Design review of an antibody Fv against an AlpA family regulator

The target was an AlpA family transcriptional regulator from Roseobacteraceae, possibly a single domain of it. The site spanned helical surfaces, adjoining loops and the acidic C-terminal tail. All structures and binding effects here were model predictions, and experiments might disagree.

Target sequence: MPDVPKLISVKETANLLSVSRATLYRIQKRDPRFPEPLHLSPGCVRWRADQISAYIKVLTPAEKCTEAD

Starting Fv: VH: QVQLVQSGAEVKKPGASVKVSCRASGYTSPIQYFSWVRQAPGQGLEWMGWILTFLGITDYSQKLQGRVTMTTDTSTNTVYMELRTLQSDDTAVYYCARIKSFLILLRLILDMDVWGQGTTVTVSS VL: DVVMTQSPLSLPVTLGQPASISCRSSQSLLLSEGNTLLNWFQQGPGQSPRRLIYKASNRASGVPDRFSGSGSGTDFTLKISRVEAEDVGVYYCMQNLLSPRTFGGGTKVEIK

Folding the sequences together gives this model.
């Protein structure tokens, strides 16, 4: 049961990273580890959700994800 | 017992720049994210942006884009906020805050949990 | 941007009595069940803010149990069950879901 990769929009991607859309484009330009987008058509840009997920784990500090202090 | 200690008060003329520092102590894991928030006299809180230190990624409020720069010195666990082209309405107390990051359903959540004492910046002609 | 609206602007209370502060967001702050990204901060006179409540209803470390937060979606409440003298100050809600982060206008709690 390999899943078809879920594709997410520019807005969804920025929201997952907790940044503005402008910042998302700056990350894309400056960090070679950032996943390459898919250009499905002119003006239609998407990312694979699994690749963005892997990238977000790089941004998380050594501390575990926690709900409280 | 993380503490954030900010640089002292500043008085500036319109058109100048100010650079406020914020140093973390309390010997936790290296702090990766910092935010800046300001408060004009008698007013509420205004988010200015944050910085992810090890990649130098910043997310600034649109209002301040082009005038604000946030930088870090990881060797001293210090962050800086520079605000250029100061105007009288930039008079405020400027706070730094540590951000604790975590994931909920693969979404990065950035939560301000420790605040500095604030730095008063006065811009007067 | 998400607009955060607090009421009342000023809240005079009697020592030992309850207090209730409202916050409304222009968009839902619900991320998932049990995860509503609304924070409350307290700022005493002449002091920096401190976090009181995160994710709408969770008290931050060191916050007395007389403080409680509730709400989901767009309507939120901070309650103080019995106001003490050290509770005076301004209380702010903040949405933590979308960039940019935005605060409510504040509610000043004072002892009458």
């Amino acid at each position: 049961m390999p899943d078809v990769p879920k594709l997410i929009s520019v807005k969804e991607t920025a929201n997952l990273l907790s940044v503005s859309r402008a910042t998302l484009y700056r990350i894309q330009k400056r960090d070679p580890r950032f996943p390459e987008p898919l250009h499905l058509s002119p003006g239609c840009v998407r990312w694979r959700a699994d690749q963005i997920s892997a990238y977000i784990k790089v941004l998380t500090p050594a501390e575990k994800c926690t709900e409280a202090d | 017992q993380v503490q954030l200690v900010q640089s002292g008060a500043e008085v500036k003329k319109p058109g100048a720049s100010v650079k406020v520092s914020c140093r973390a102590s309390g010997y936790t894991s290296p702090i990766q994210y910092f935010s800046w928030v300001r408060q004009a006299p008698g007013q509420g809180l205004e988010w200015m942006g944050w910085i992810l230190t090890f990649l130098g990624i910043t997310d600034y409020s649109q209002k301040l884009q082009g005038r604000v720069t946030m930088t870090t010195d990881t060797s001293t666990n210090t962050v800086y906020m520079e605000l250029r082209t100061l105007q009288s309405d930039d008079t405020a107390v400027y706070y730094c805050a540590r951000i604790k990051s975590f994931l909920i359903l693969l979404r990065l959540i950035l939560d301000m949990d420790v605040w500095g004492q604030g730095t008063t910046v006065t811009v007067s002609s | 941007d998400v607009v955060m609206t607090q009421s009342p602007l000023s809240l005079p209370v009697t020592l030992g009595q309850p207090a209730s502060i409202s916050c409304r967001s222009s968009q839902s702050l619900l991320l998932s069940e049990g995860n509503t990204l609304l924070n409350w901060f307290q700022q005493g006179p002449g002091q920096s803010p401190r976090r009181l409540i995160y994710k709408a209803s969770n008290r931050a470390s060191g916050v007395p149990d007389r403080f409680s937060g509730s709400g989901s979606g767009t309507d939120f409440t901070l309650k103080i069950s019995r106001v003490e003298a050290e509770d005076v100050g301004v209380y702010y809600c903040m949405q933590n879901l979308l960039s940019p982060r935005t605060f409510g206008g504040g509610t000043k709690v004072e002892i009458k």

Numbering ran sequentially along each chain, without an antibody scheme. Each mutant was built from and compared with the reference, the best design up to that point.

The first mutant changed heavy-chain S to Y at position 29 and L to V at position 108. S29 had grazed target E63, while L108 had lain against target L17 and I56 and hydrogen-bonded to L16, backbone to backbone. Predicted affinity fell. No reliable pose emerged; shorter, branched valine may have fitted that hydrophobic patch poorly, though the tyrosine could also have been responsible.

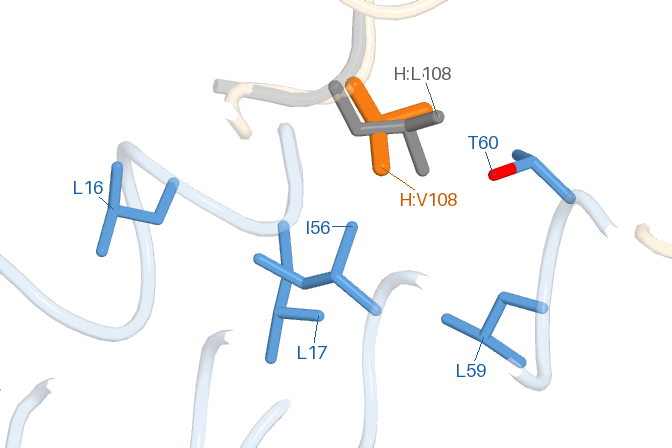
Heavy-chain L to V at position 108 near target L16, L17 and I56, with the old side chain gray, the new orange and target residues blue. Dashes in these pictures mark polar contacts in a single prediction; the text counts only contacts that most of the models share.

Next came heavy-chain T to G at position 58 and F to Y at position 102. The T58 backbone had bonded to target T23, and F102 had rested on target C65 and T66. The modelled interface improved, and this became the reference. The G58 backbone bonded to target R26, while Y102 only brushed C65. Heavy-chain L55 and I57 gained contact with target R30, so glycine may have let CDR-H2 settle along the helix.

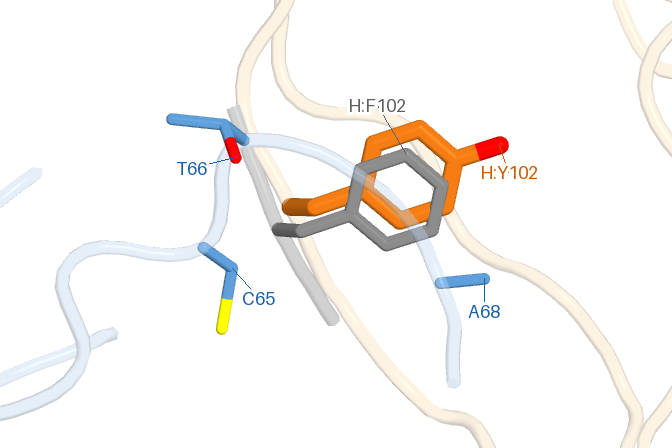
Heavy-chain F to Y at position 102, with target C65, T66 and A68.

In CDR-H2, heavy-chain L to F at position 52 was paired with D to S at position 59. L52 had touched target L59, and D59 had contacted target V19 and hydrogen-bonded to S20 and T23. Predicted binding was weaker, with no dependable pose. Serine probably could not replace the carboxylate's hydrogen bonds, although phenylalanine might also have crowded the interface.

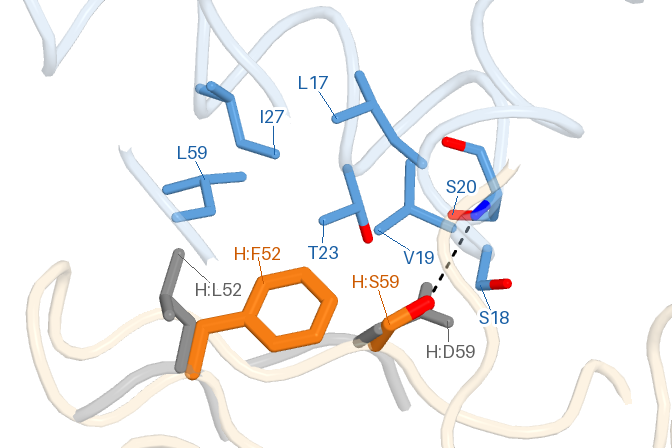
Heavy-chain D to S at position 59 and L to F at position 52, with target S20, T23 and L59.

Another mutant carried heavy-chain I to L at position 57 and I to R at position 109. I57 had leaned on target I27 and R30; I109 had no lasting contact. It ranked lower. L57 kept those partners and added target R26. R109 bonded to target S18 and the N15 backbone, but heavy-chain R107 lost N15, suggesting that the neighboring arginines competed.

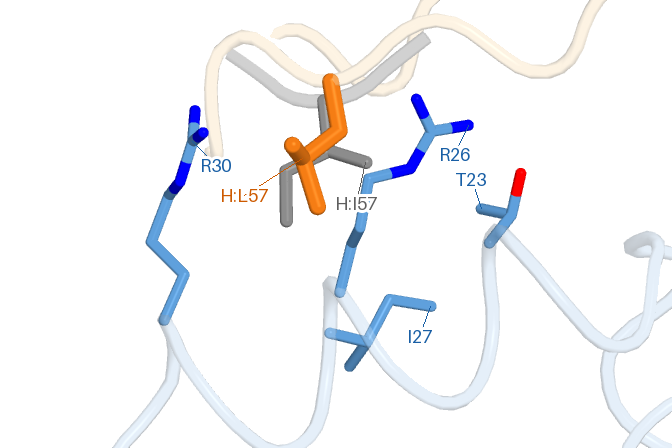
Heavy-chain I to L at position 57, with target R26, I27 and R30.

Heavy-chain G to W at position 58 was then combined with light-chain Y to L at position 54. G58 had held target R26 through its backbone, and Y54 had no persistent partner in this reference. Predicted affinity was essentially unchanged, and the reference stayed. W58 retained the bond and lay against R26, while L54 remained free. The pose shifted, and losses such as heavy-chain L55's contacts with target R30 and D31 may have offset the gains.

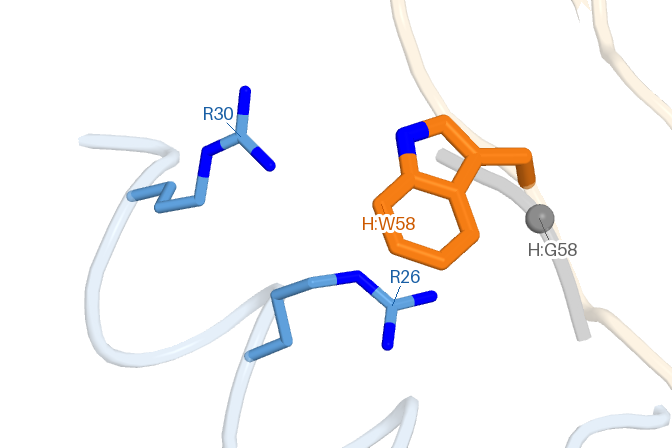
Heavy-chain G to W at position 58, with target R26 and R30.

Heavy-chain L to K at position 55 came with G to A at position 58. L55 had touched target I27 and D31, with a backbone bond to R30, and G58 had bonded to target R26. The predicted effect was negative. In a different pose, K55 formed a salt bridge with target E36 and bonded to the P32 and F34 backbones, while A58 had no stable contact. A charge beside target I27 plausibly disfavored the earlier fit.

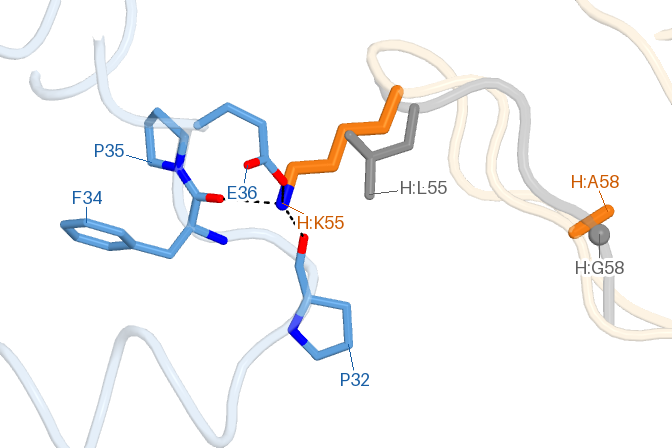
Heavy-chain L to K at position 55 and G to A at position 58, with target P32, F34 and E36 and the old binder overlaid on the new pose.

The next mutations were heavy-chain Y to W at position 33 and L to G at position 105. The old residues had only skimmed target L59 and L16, respectively. Predicted affinity rose, and both were carried forward. W33 reached target V19, and G105 had no regular partner. Heavy-chain F54 gained target L59 and heavy-chain L106 gained target L16, so broader hydrophobic contact was a likely reason, though neither mutation was isolated.

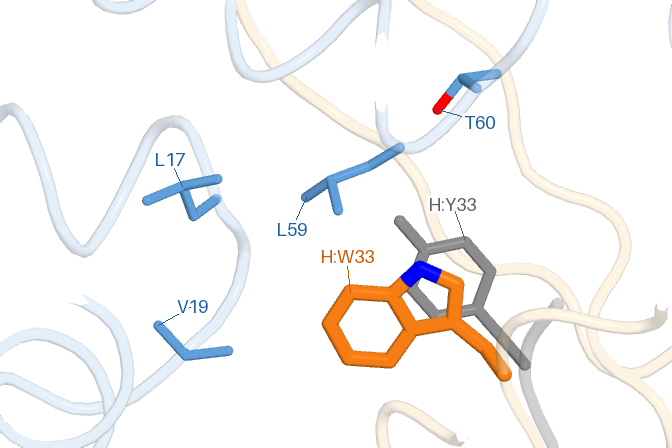
Heavy-chain Y to W at position 33, with target V19 and L59.

Heavy-chain I to Q at position 57 accompanied L to I at position 106. I57 had covered target R26, I27 and R30, and L106 had met target L16 and S53. The modelled interface deteriorated. I106 kept the same partners, but Q57 retained only R26. Polar glutamine probably suited target I27 and the aliphatic stem of R30 less well.

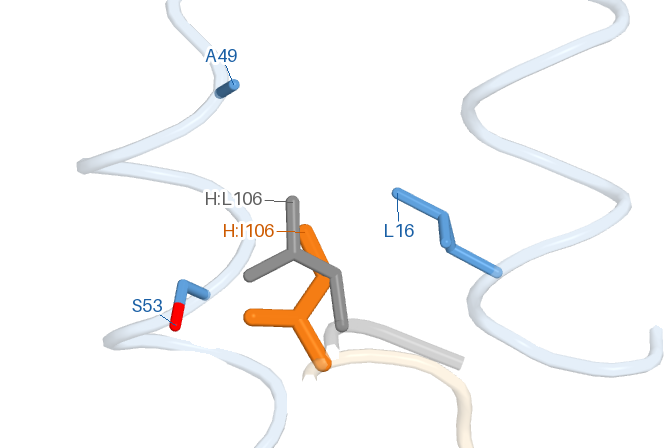
Heavy-chain L to I at position 106, with target L16 and S53.

In CDR-H3, a mutant combined heavy-chain I to L at position 104, R to M at position 107 and D to R at position 111. Only R107 had engaged the target steadily, touching N15 and L16 and bonding to the N15 backbone. Predicted binding was stronger, making this the reference. L104 grazed target E67, M107 lay on target L16, and R111 bonded to the E67 backbone and formed a salt bridge with target D69, which heavy-chain K100 gave up. Reversing a negative charge near the acidic tail and placing methionine on leucine could each have helped.

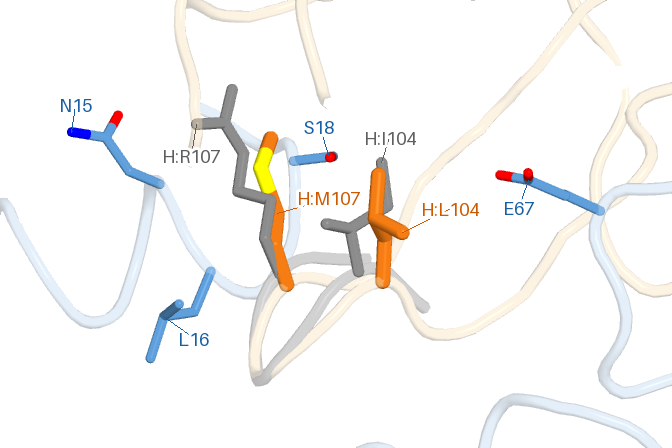
Heavy-chain R to M at position 107 and I to L at position 104, with target N15, L16 and E67.

Heavy-chain S to N at position 101 and L to G at position 103 were joined by light-chain S to R at position 61. S101 had brushed target L59, T60 and K64; L103 had contacted target I56 and K57; S61 had touched target D69 and bonded to it through the backbone. The mutant ranked about level and was not kept. N101 bonded to the target L59 backbone, perhaps compensating for G103, which merely skimmed T60. R61 repeated the serine's contacts without adding a salt bridge.

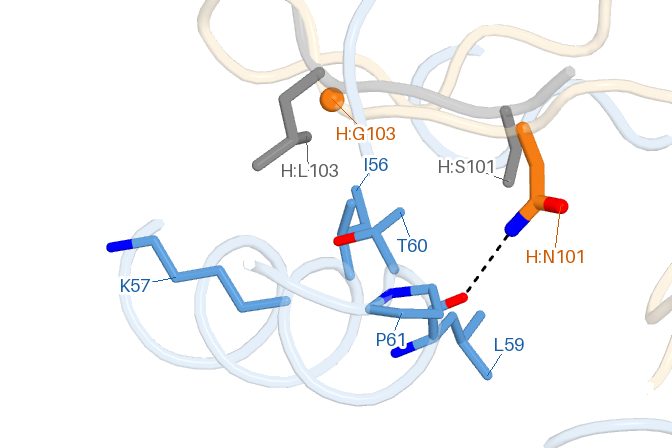
Heavy-chain S to N at position 101 and L to G at position 103, with target I56, K57, L59 and T60.

A further mutant had heavy-chain F to Y at position 54, L to N at position 55 and Y to N at position 102. F54 had rested on target L59, L55 had contacted target I27, R30 and D31, and Y102 had lain along target C65 to E67. Predicted affinity fell sharply, and no trustworthy pose was found. Making these packing residues more polar together probably cost too much nonpolar contact.

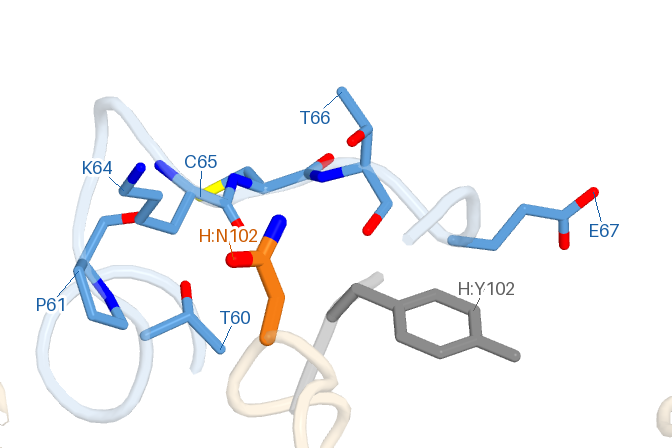
Heavy-chain Y to N at position 102, overlaid on the reference pose, with target C65, T66 and E67.

Heavy-chain L to I at position 55 was tried with light-chain R to H at position 101. L55 had met target I27, R30 and D31, and R101 had hydrogen-bonded to target S18. Predicted binding was much weaker. I55 preserved the leucine's contacts, but H101 lost S18, and heavy-chain W50 lost its bond to the S18 backbone. Histidine, probably too short to reach, was the likelier cause.

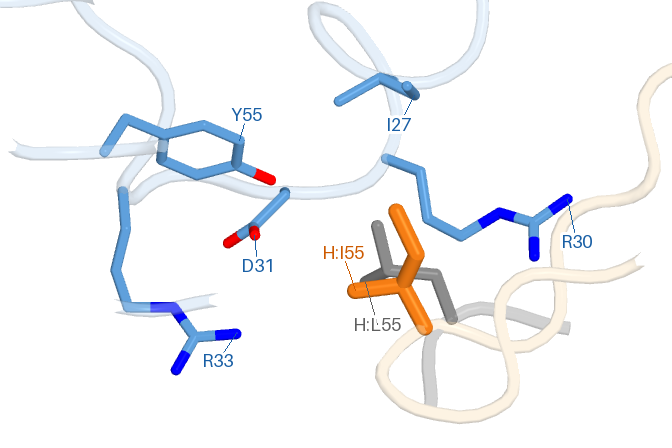
Heavy-chain L to I at position 55, with target I27, R30 and D31.

Heavy-chain W to Y at position 33 and M to R at position 107 restored the starting residues there. W33 had touched target V19, and M107 target L16. This mutant ranked lower. Y33 only grazed target L59, while R107 regained target N15 and added a bond to S18. The extra hydrogen bonds may not have repaid the cost of shielding a charge from water, or the lost V19 contact may have mattered.

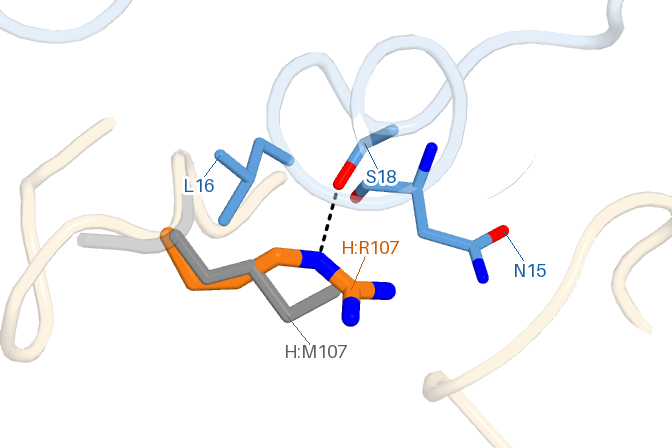
Heavy-chain M to R at position 107, with target N15, L16 and S18.

Heavy-chain W to Y at position 33 was also paired with L to I at position 55, altering the residues on target V19 and on target I27, R30 and D31, respectively. The predicted effect was neutral, and the reference remained. Y33 brushed target L59 and T60, and I55 kept only I27. Tolerance of this pair pointed to heavy-chain R107 and light-chain H101 as the main liabilities in the preceding two mutants.

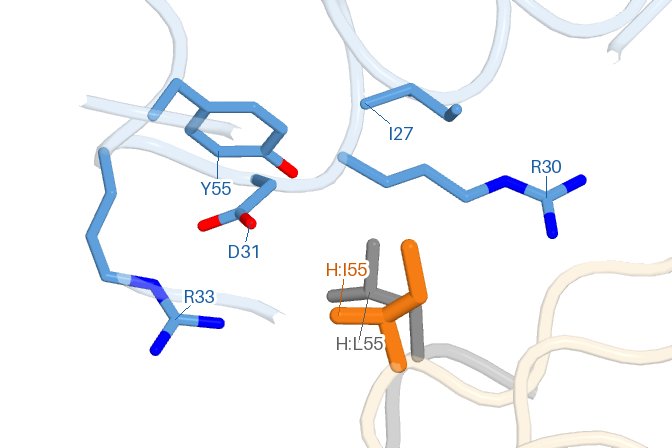
Heavy-chain L to I at position 55, with target I27, R30, D31 and R33.

Heavy-chain D to Y at position 59 was combined with R to H at position 111. D59 had bonded to target S20 and T23, and R111 to target E67 and D69. The modelled interface deteriorated severely, leaving no credible pose. Bulky tyrosine probably disrupted the aspartate's hydrogen bonds, and mostly neutral histidine would have been a poor salt-bridge partner; their shares could not be separated.

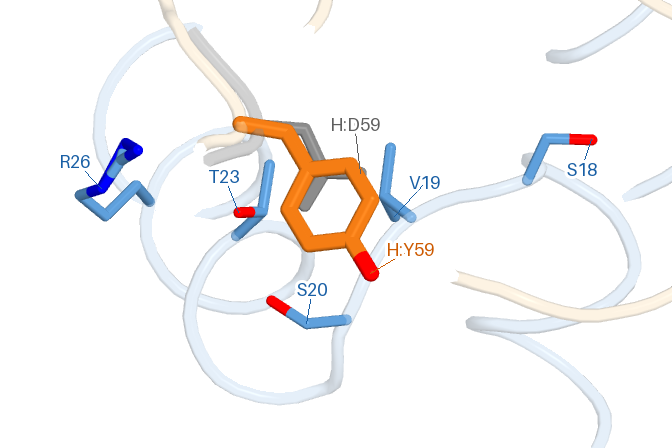
Heavy-chain D to Y at position 59, with target V19, S20 and T23.

The best design overall was the reference established by the triple CDR-H3 mutant. It carried the heavy-chain substitutions W33, G58, Y102, L104, G105, M107 and R111. It ranked far higher than the start, with moderate confidence in its predicted interface.

Final Fv: VH: QVQLVQSGAEVKKPGASVKVSCRASGYTSPIQWFSWVRQAPGQGLEWMGWILTFLGIGDYSQKLQGRVTMTTDTSTNTVYMELRTLQSDDTAVYYCARIKSYLLGLMLILRMDVWGQGTTVTVSS VL: DVVMTQSPLSLPVTLGQPASISCRSSQSLLLSEGNTLLNWFQQGPGQSPRRLIYKASNRASGVPDRFSGSGSGTDFTLKISRVEAEDVGVYYCMQNLLSPRTFGGGTKVEIK

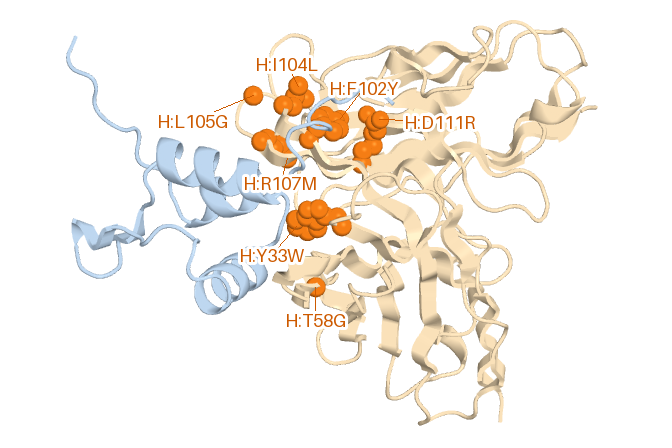
The final complex, with the target pale blue, the binder pale orange and side chains differing from the start as orange spheres.

Although every mutant combined changes, the predictions favored a consistent pattern. Target S18, S20 and T23 suited hydrogen-bonding partners, namely light-chain R101 and heavy-chain W50 and D59. Target L16, L17 and I56 suited nonpolar heavy-chain M107 and L108, target L59 suited heavy-chain F54, and the surface around target I27 suited aliphatic residues at heavy-chain 55 and 57. The acidic tail suited positive charge, as from heavy-chain R111 and light-chain R51 and K55, with aromatic heavy-chain Y102 alongside. Heavy-chain 33 tolerated either tryptophan or tyrosine, and heavy-chain 58 glycine or tryptophan. The predictions argued against replacing heavy-chain D59 or light-chain R101, shortening heavy-chain L108, putting polar side chains at heavy-chain 55 or 57, and placing arginine at heavy-chain 107 or 109, even when it added hydrogen bonds.